Student: The target is a DUF3889 domain-containing protein from Bacillales.

Target sequence: MFINDYYGYGQNIYSFHPYTYHPLPKSQFPAVDAYRQQSIQGQATWTTGGQVTKCGIPWSTNEYMTAAVSQNAPYRCGQMLKITNPNNQREIIVTVVDTVQGYPSNRINLHRRAFEALGVNPQIGVLNIQITPSPQLEQEKWGKYLLEVTQTAYPNYKVTEYQSVEKTSITNNQTREVYDYFLQSPQESITIRGTVVYNPNTDRVVSFDIKEI

Starting minibinder sequence: MTREEKALEILRKNPKIREAYFKWLEENPDFKFNFDPKRAGLELTPERRFVLIAVFFMAVFYGIDFR

The predicted pose of the binder on its target:
């Protein structure tokens, strides 16, 4: 029992900052979550695009954050891909608008502006990249945080799937996000709803809750 | 090792994280965590409350994955 009455009330501590995050050496902790294992090593080339795309989505979509993918790749028209330059850690999200014949499945053809957004001169021609299909979990970081709590709170269950249910701006300084988690044990399946309310400008958390639905 | 035991070990072995967690609790006295499990053996004791909030804190501020 190390946690009784340690917590002083009314202490005025101005020094807590979200930016005091200190990355720990990864060797001290379990490997990062499965979504990093889903990243695909590949290559990017670039193009200025054309007037007509096979997806019917223009190359100009989303300020030219667009790509063509190999016909052999498992990506659909309009699908979003996260592209990371591993040399400088710059990341972009691109929309699939077209296909390229003759590319292996791990090579993509970015619009020139998307290629430049990765922090490189187009004259290099080819850039080694990481492709992360379906980047929703990183965009839904609060779902990941609530996942860690849910897995800890239900130790005899495995989370098989989870999904975003709601994101609501309550005020300029408060956002509510709701996620459903699908848990299995050898005996049963249950659904857990996690909710977080936070300040989207500072990431200061007002509350979170977990309940069985 | 359970995820609760891992979380407690991280706090024990990492004084900077532990001190940051206690400061965060002091600085956020109005922070609310609600949990009402319908399962026997999962009741929210003061010890479980402390650990579940710590898991949230470490995930948010340190990116820690408890797998």
């Amino acid at each position: 029992m190390f946690i009784n009455d340690y917590y002083g009330y009314g202490q005025n501590i101005y020094s807590f900052h979200p930016y005091t995050y200190h990355p720990l050496p990864k060797s001290q902790f379990p490997a990062v979550d499965a979504y990093r294992q889903q990243s695909i090593q590949g290559q990017a080339t670039w193009t200025t695009g054309g007037q007509v795309t096979k997806c019917g989505i223009p190359w100009s979509t989303n300020e030219y954050m667009t790509a063509a993918v190999s016909q052999n790749a498992p990506y659909r028209c309009g699908q979003m891909l996260k592209i990371t330059n591993p040399n400088n850690q710059r990341e972009i999200i691109v929309t699939v608008v077209d296909t390229v014949q003759g590319y292996p499945s791990n090579r993509i053809n970015l619009h020139r502006r998307a290629f430049e957004a990765l922090g490189v001169n187009p004259q290099i021609g080819v850039l080694n990249i990481q492709i992360t299909p379906s980047p929703q979990l990183e965009q839904e970081k609060w779902g990941k945080y609530l996942l860690e709590v849910t897995q800890t709170a239900y130790p005899n269950y495995k989370v098989t799937e989870y999904q975003s249910v709601e994101k609501t701006s309550i005020t300029n300084n408060q956002t509510r996000e709701v996620y459903d988690y699908f848990l299995q044990s050898p005996q049963e399946s249950i659904t857990i709803r996690g909710t977080v309310v936070y300040n989207p400008n500072t990431d200061r958390v007002v509350s979170f809750d977990i309940k069985e639905i | 090792m359970t995820r609760e035991e891992k979380a407690l070990e991280i706090l024990r072995k990492n004084p900077k994280i532990r001190e940051a967690y206690f400061k965060w609790l002091e600085e956020n006295p109005d922070f609310k965590f609600n949990f009402d499990p319908k399962r026997a053996g999962l009741e929210l004791t003061p010890e479980r409350r402390f650990v579940l909030i710590a898991v949230f804190f470490m995930a948010v501020f340190y990116g820690i994955d408890f797998r």

Tutor: All the structures and binding outcomes here are computed, and none is measured.

Student: The first trial makes Ala20Leu, Phe33Met and Lys38Arg in the binder. Phe33 rests on target Phe208, Lys38 grazes target Glu212, and Ala20 has no lasting contact. What happens?

Tutor: The set is predicted to be very harmful, so the starting design remains the baseline. Met33 still meets Phe208, but the binder shifts and its Lys32 loses a backbone hydrogen bond to target Val206. The ring at 33 may steady this strand, though its effect isn't isolated.

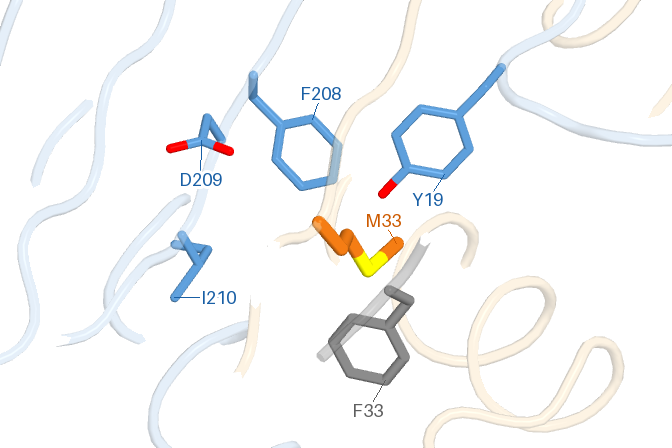
Phe33Met beside target Phe208, with the old side chain gray, the new one orange and target residues blue. Each close-up shows one of several predicted models, with close polar atoms joined by dashes; the text goes by what most predictions agree on, which may be fewer bonds.

Student: What about Phe22Leu, Glu27Asn and Arg48Ile? Phe22 lies against target Tyr6, Glu27 brushes target Arg204, and Arg48 hydrogen-bonds to the backbone of target Ala153.

Tutor: Together they are predicted to be deleterious. Leu22 only skims the target, while Asn27 and Ile48 lose touch with it. Any of these losses could contribute.

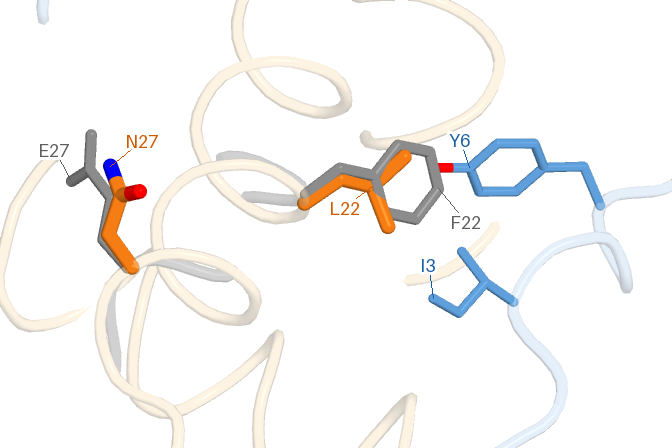
Glu27Asn and Phe22Leu with target Ile3 and Tyr6, the old binder overlaid on the new pose.

Student: And Asn14Tyr with Phe31Asn? Asn14 has no regular partner, while Phe31 covers target Val205, Ser207 and Phe208.

Tutor: This pair is predicted to be severely harmful. No reliable binding arrangement emerges, possibly because a small polar amide cannot replace a ring on that largely hydrophobic patch.

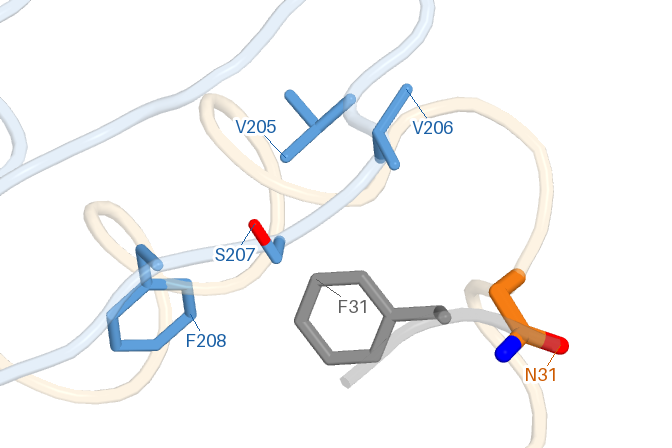
Phe31Asn placed on the earlier pose, near target Val205, Ser207 and Phe208.

Student: Next come Asp36Thr and Leu42Ile, both in a binder loop. Asp36 grazes target Ile210, and Leu42 leans on target Tyr154 and Pro155.

Tutor: They are predicted to be helpful, and both enter the baseline. Ile42 keeps only Tyr154, and Thr36 remains marginal. However, binder Arg39 now nestles against target Glu188 and Glu212, and binder Arg48 adds a hydrogen bond to the backbone of target Thr152. The benefit may come from that repositioning.

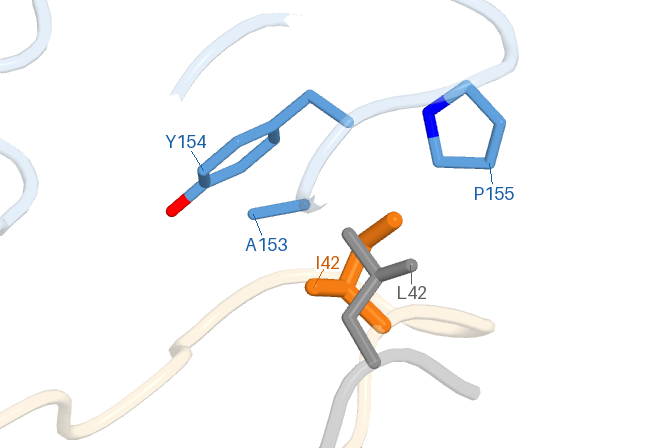
Leu42Ile near target Tyr154 and Pro155, with the old binder superimposed on the new pose.

Student: How do Arg39Ile and Ala59Ser fare? Arg39 forms salt bridges with target Glu188 and Glu212 and touches target Ile190. Ala59, in the third helix, sits against target Tyr145 and Glu148.

Tutor: The combination is predicted to be strongly deleterious. Ile39 still touches Ile190 and Glu212 but cannot form salt bridges, and Ser59 retains only Tyr145. Leaving the glutamates without a positive partner is a likely cost.

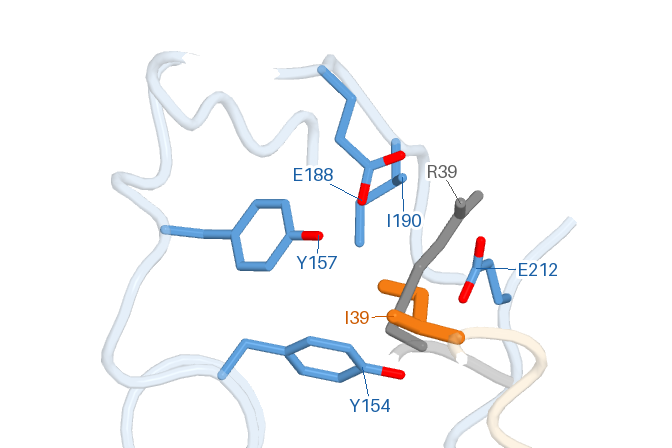
Arg39Ile among target Glu188, Ile190 and Glu212, overlaid in the new pose.

Student: What of Phe31Leu and Asn34Arg? Phe31 covers target Val205, Ser207 and Phe208, while Asn34 pairs its backbone with target Phe208 and Ile210.

Tutor: These are predicted to be beneficial and are carried forward. Leu31 holds on to Val205 and Phe208. Arg34 preserves the strand pairing and adds a salt bridge to target Asp209, which might help, although neither substitution is tested alone.

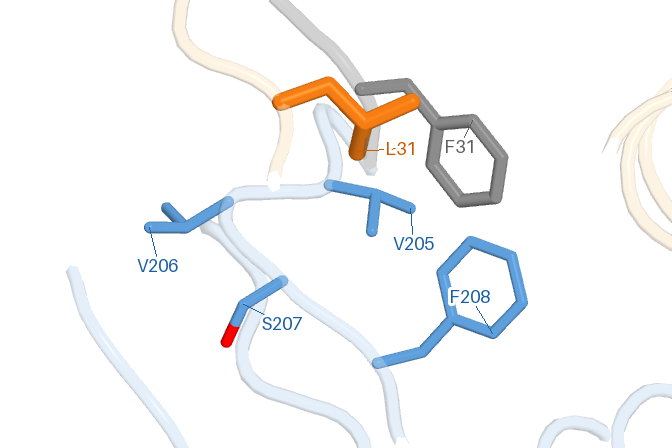
Phe31Leu beside target Val205, Ser207 and Phe208.

Student: Now Val60Arg and Phe61His, in the third helix. Val60 touches target Tyr145, and Phe61 has no consistent contact.

Tutor: The pair is predicted to be roughly neutral, so the baseline stands. Arg60 adds target Trp142, plus a salt bridge and a hydrogen bond to target Asp203. His61 makes a backbone hydrogen bond to target Thr61. The contacts don't explain why these additions bring no gain.

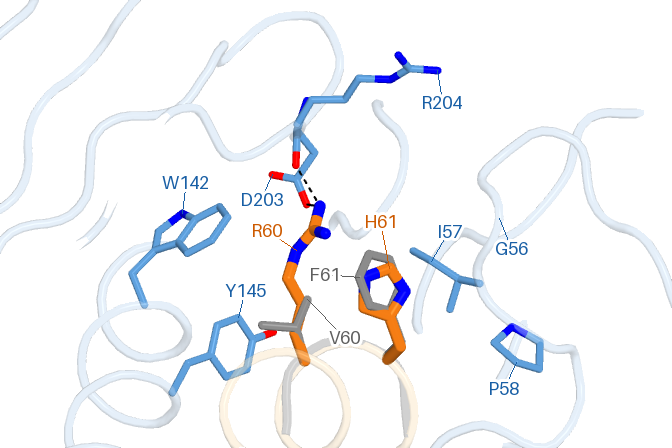
Val60Arg and Phe61His with target Trp142, Tyr145 and Asp203, overlaid in the new pose.

Student: What follows from Asp30Glu, Phe33Val and Arg34Lys? Asp30 skims target Val206, Phe33 lies on target Phe208 and Asp209, and Arg34 has its strand pairing and salt bridge.

Tutor: They are predicted to be highly harmful. Lys34 keeps the pairing, but neither it nor Val33 engages Asp209, and binder Phe35 leaves target Ala153 and Tyr154. Both trials replacing Phe33 fare badly, suggesting that its ring helps seat the strand.

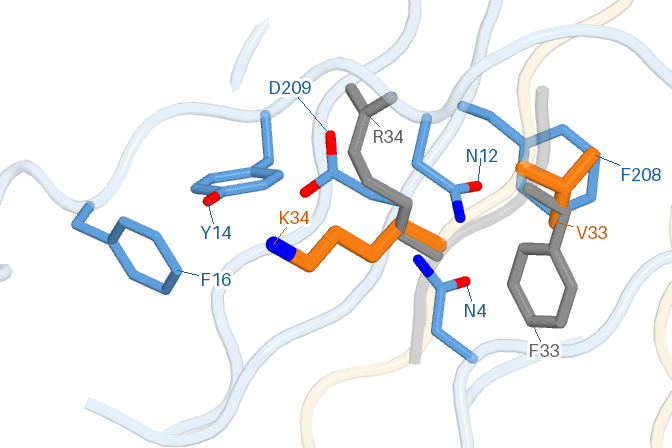
Arg34Lys and Phe33Val near target Phe208 and Asp209, overlaid in the new pose.

Student: And Leu31Asn with Ala59Leu? Leu31 rests on target Val205 and Phe208, and Ala59 on target Tyr145 and Glu148.

Tutor: This trial is predicted to be very deleterious. The binder adopts a different pose, with Asn31 disengaged and Leu59 keeping alanine's partners. Lost hydrophobic contact at 31 is a plausible cause, as is extra bulk at 59.

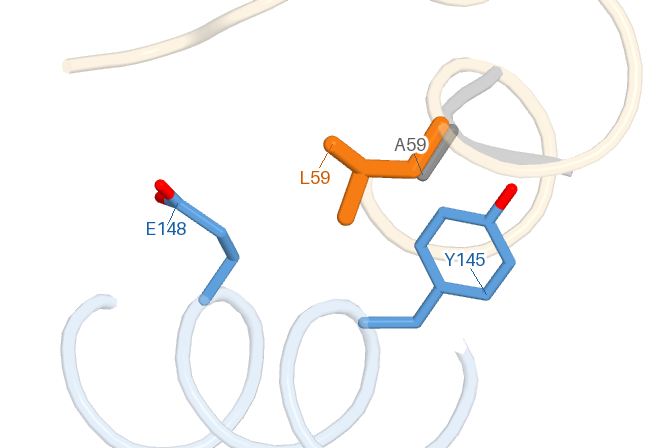
Ala59Leu against target Tyr145 and Glu148, overlaid in the new pose.

Student: How about Phe22Tyr, Leu44Asn and Val60Gln? In this baseline, only Val60 has a steady partner, target Tyr145.

Tutor: The trio is predicted to be helpful and joins the baseline. Gln60 reaches target Trp142 as well as Tyr145, and hydrogen-bonds to the backbone of target Asp203. Tyr22 and Asn44 stay off the interface, while binder Trp24 gains target Val205. Glutamine may suit this site, but Arg60 makes similar contacts without a gain, so the credit is uncertain.

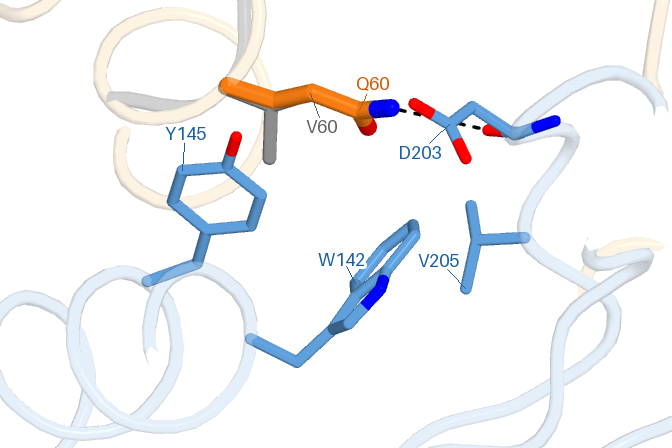
Val60Gln with target Trp142, Tyr145 and Asp203, overlaid in the new pose.

Student: Next are Arg3Ala, Asn28Glu and Tyr62Asp. Arg3 forms a salt bridge with target Glu148 and lies along target Gln151 and Thr152. Asn28 hydrogen-bonds to target Arg204, and Tyr62 rests on target Pro58.

Tutor: Their net effect is predicted to be harmful. Ala3 keeps only Thr152, Asp62 leaves Pro58, and binder Gln60 loses target Trp142 and Asp203. New salt bridges, from Glu28 to Arg204 and from binder Arg67 to Glu148, apparently don't compensate.

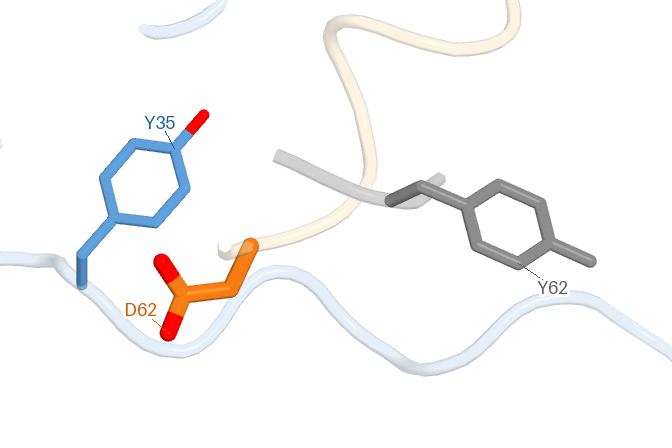
Tyr62Asp near target Tyr35, overlaid in the new pose.

Student: What about Arg34Asn and Arg48Phe? Arg34 now shows only its backbone pairing. Arg48 touches target Ala153 and hydrogen-bonds to the backbone there and at target Thr152.

Tutor: These are predicted to be essentially harmless, but aren't adopted. Asn34 maintains the pairing and touches target Asp209, and Phe48 lies on Ala153. Neither arginine seems indispensable, perhaps because both replacements preserve some contact.

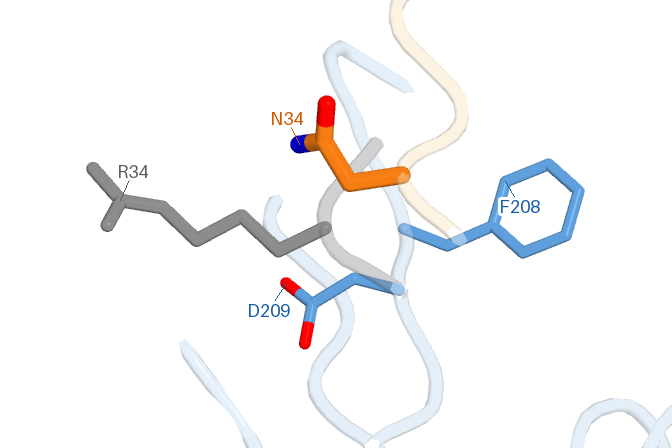
Arg34Asn beside target Phe208 and Asp209.

Student: And Leu31Phe with Lys32Gln? Leu31 sits on target Val205 and Phe208, and Lys32 pairs its backbone with target Val206 and Phe208.

Tutor: The baseline stays, as the change is predicted to be about neutral. Phe31 regains target Ser207, and Gln32 keeps the pairing. Position 31 appears to accept either hydrophobic residue, while 32 probably works mainly through its backbone.

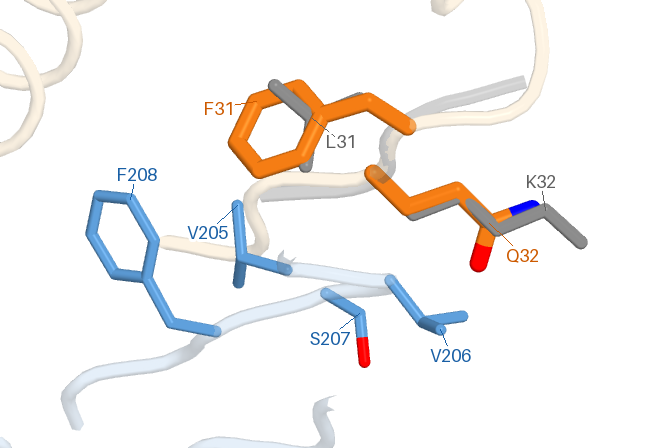
Leu31Phe and Lys32Gln along target Val205 to Phe208, overlaid in the new pose.

Student: How do Asn28Phe, Leu31Arg and Leu52Phe do? Asn28 bonds to target Arg204, Leu31 covers the same patch, and Leu52 meets target Val149, Thr152 and Ala153.

Tutor: They are predicted to be strongly harmful. Phe52 keeps its partners, but Phe28 loses the hydrogen bond, Arg31 makes no lasting contact, and binder Lys32 unpairs from target Val206. This again fits a need for hydrophobicity at 31, without proving it.

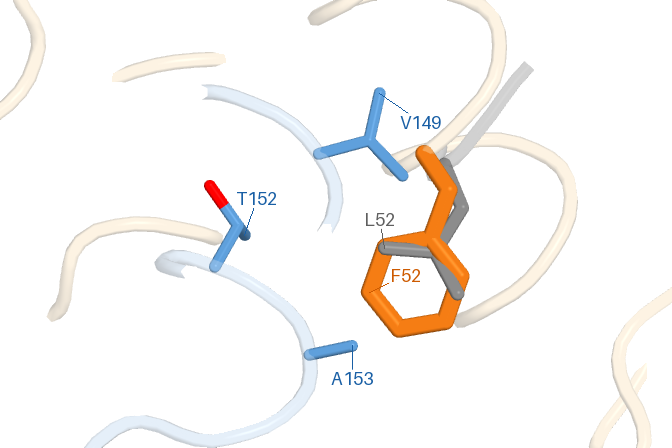
Leu52Phe against target Val149, Thr152 and Ala153, overlaid in the new pose.

Student: Now Asp65Lys and Arg67Lys, in the binder's tail. Asp65 lies near the similarly charged target Glu148, and Arg67 has no steady partner.

Tutor: This pair is predicted to be close to neutral and isn't kept. Lys65 rests against Glu148, and Lys67 stays free. The apparent repulsion may therefore cost little.

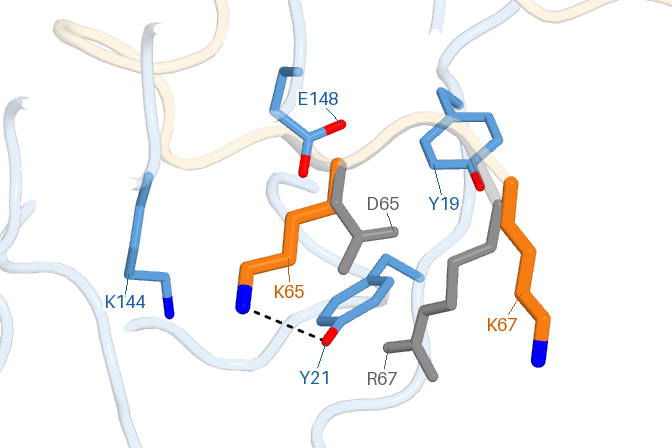
Asp65Lys and Arg67Lys with target Lys144 and Glu148, overlaid in the new pose.

Student: What of Arg39Ile, Val55Asn and Tyr62Ser? Arg39 bridges target Glu188 and Glu212, Val55 contacts target Glu148, Val149 and Thr152, and Tyr62 meets target Pro58.

Tutor: The set is predicted to be severely deleterious. The binder cannot be placed with confidence, so its new contacts are unknown. Removing charge pairing and hydrophobic contacts together is probably too much.

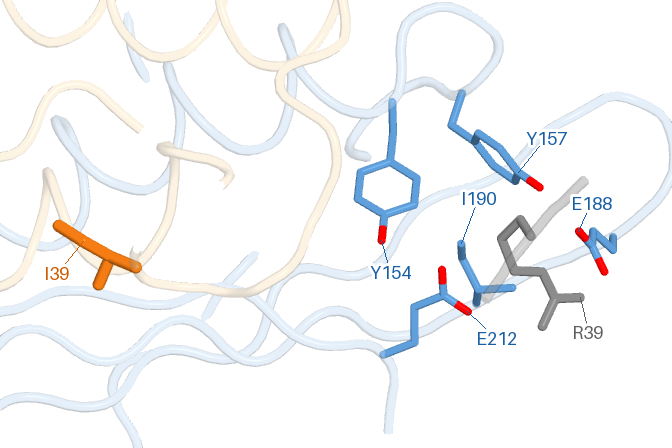
Arg39Ile placed on the earlier pose, near target Glu188, Ile190 and Glu212.

Student: And Arg39Tyr with Gln60Tyr? Arg39 has those salt bridges, and Gln60 engages target Trp142, Tyr145 and Asp203.

Tutor: Together they are predicted to be harmful. Tyr60 keeps its partners and adds a hydrogen bond to Asp203. Tyr39 still meets target Ile190 and Glu212 but lacks the salt bridges. Every trial removing Arg39 loses ground, suggesting that its charge matters.

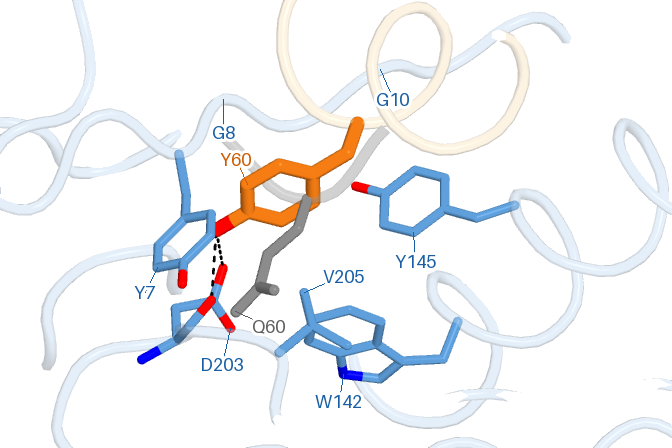
Gln60Tyr among target Trp142, Tyr145 and Asp203.

Student: What happens with Arg48Tyr, Phe56Val and Phe66Lys? Arg48 bonds to target Thr152 and Ala153, and Phe66 contacts target Glu148. Phe56 sits among target Trp142, Tyr145, Val149, Val196, Val205 and Phe208.

Tutor: This is predicted to be very harmful, and no dependable pose results. Valine is probably too small to fill the hydrophobic pocket between the target's helix and sheet, though the other substitutions may contribute.

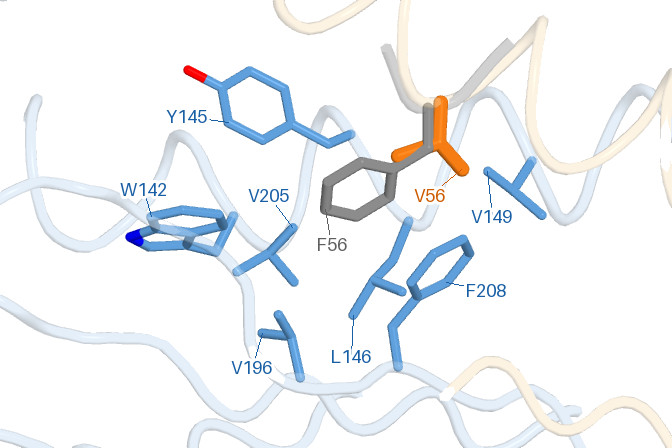
Phe56Val placed on the earlier pose, among target Trp142, Tyr145, Val149 and Phe208.

Student: Which design is best overall?

Tutor: It is the baseline carrying Phe22Tyr, Phe31Leu, Asn34Arg, Asp36Thr, Leu42Ile, Leu44Asn and Val60Gln. Together these are predicted to be highly beneficial relative to the start, with a confidently modelled interface.

Final sequence: MTREEKALEILRKNPKIREAYYKWLEENPDLKFRFTPKRAGIENTPERRFVLIAVFFMAQFYGIDFR

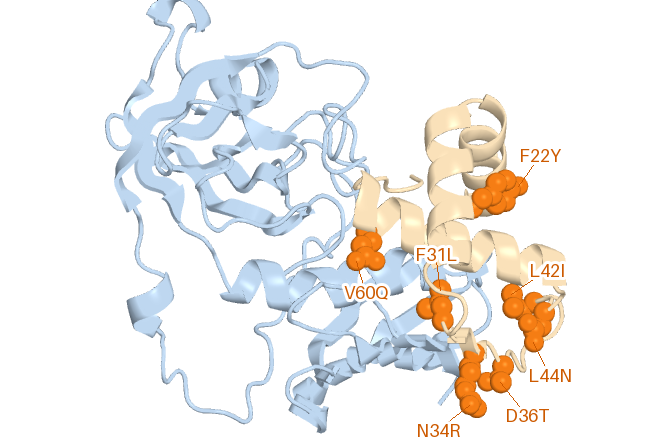
The final complex, with the target pale blue, the binder pale orange and side chains that differ from the start as orange spheres.

Student: So what does this target want from a binder?

Tutor: The predictions favor a strand at binder positions 32 to 34 that pairs with the backbone of target Val206, Phe208 and Ile210. The side chains at 32 and 34 have some freedom, but 33 seems to prefer phenylalanine, and neighboring 31 leucine or phenylalanine.

They also favor a hydrophobic face on the binder's third helix, with Leu52, Val55 and a small Ala59 against the target's helix and a large Phe56 in the pocket. Glutamine at 60 fits the pocket's edge, and arginine at 39 suits target Glu188 and Glu212.

Because the substitutions come in groups, these preferences are inferences. They argue against polar residues at 31 or 55, smaller ones at 33 or 56, and an uncharged one at 39, and against assuming that an extra salt bridge will improve predicted binding.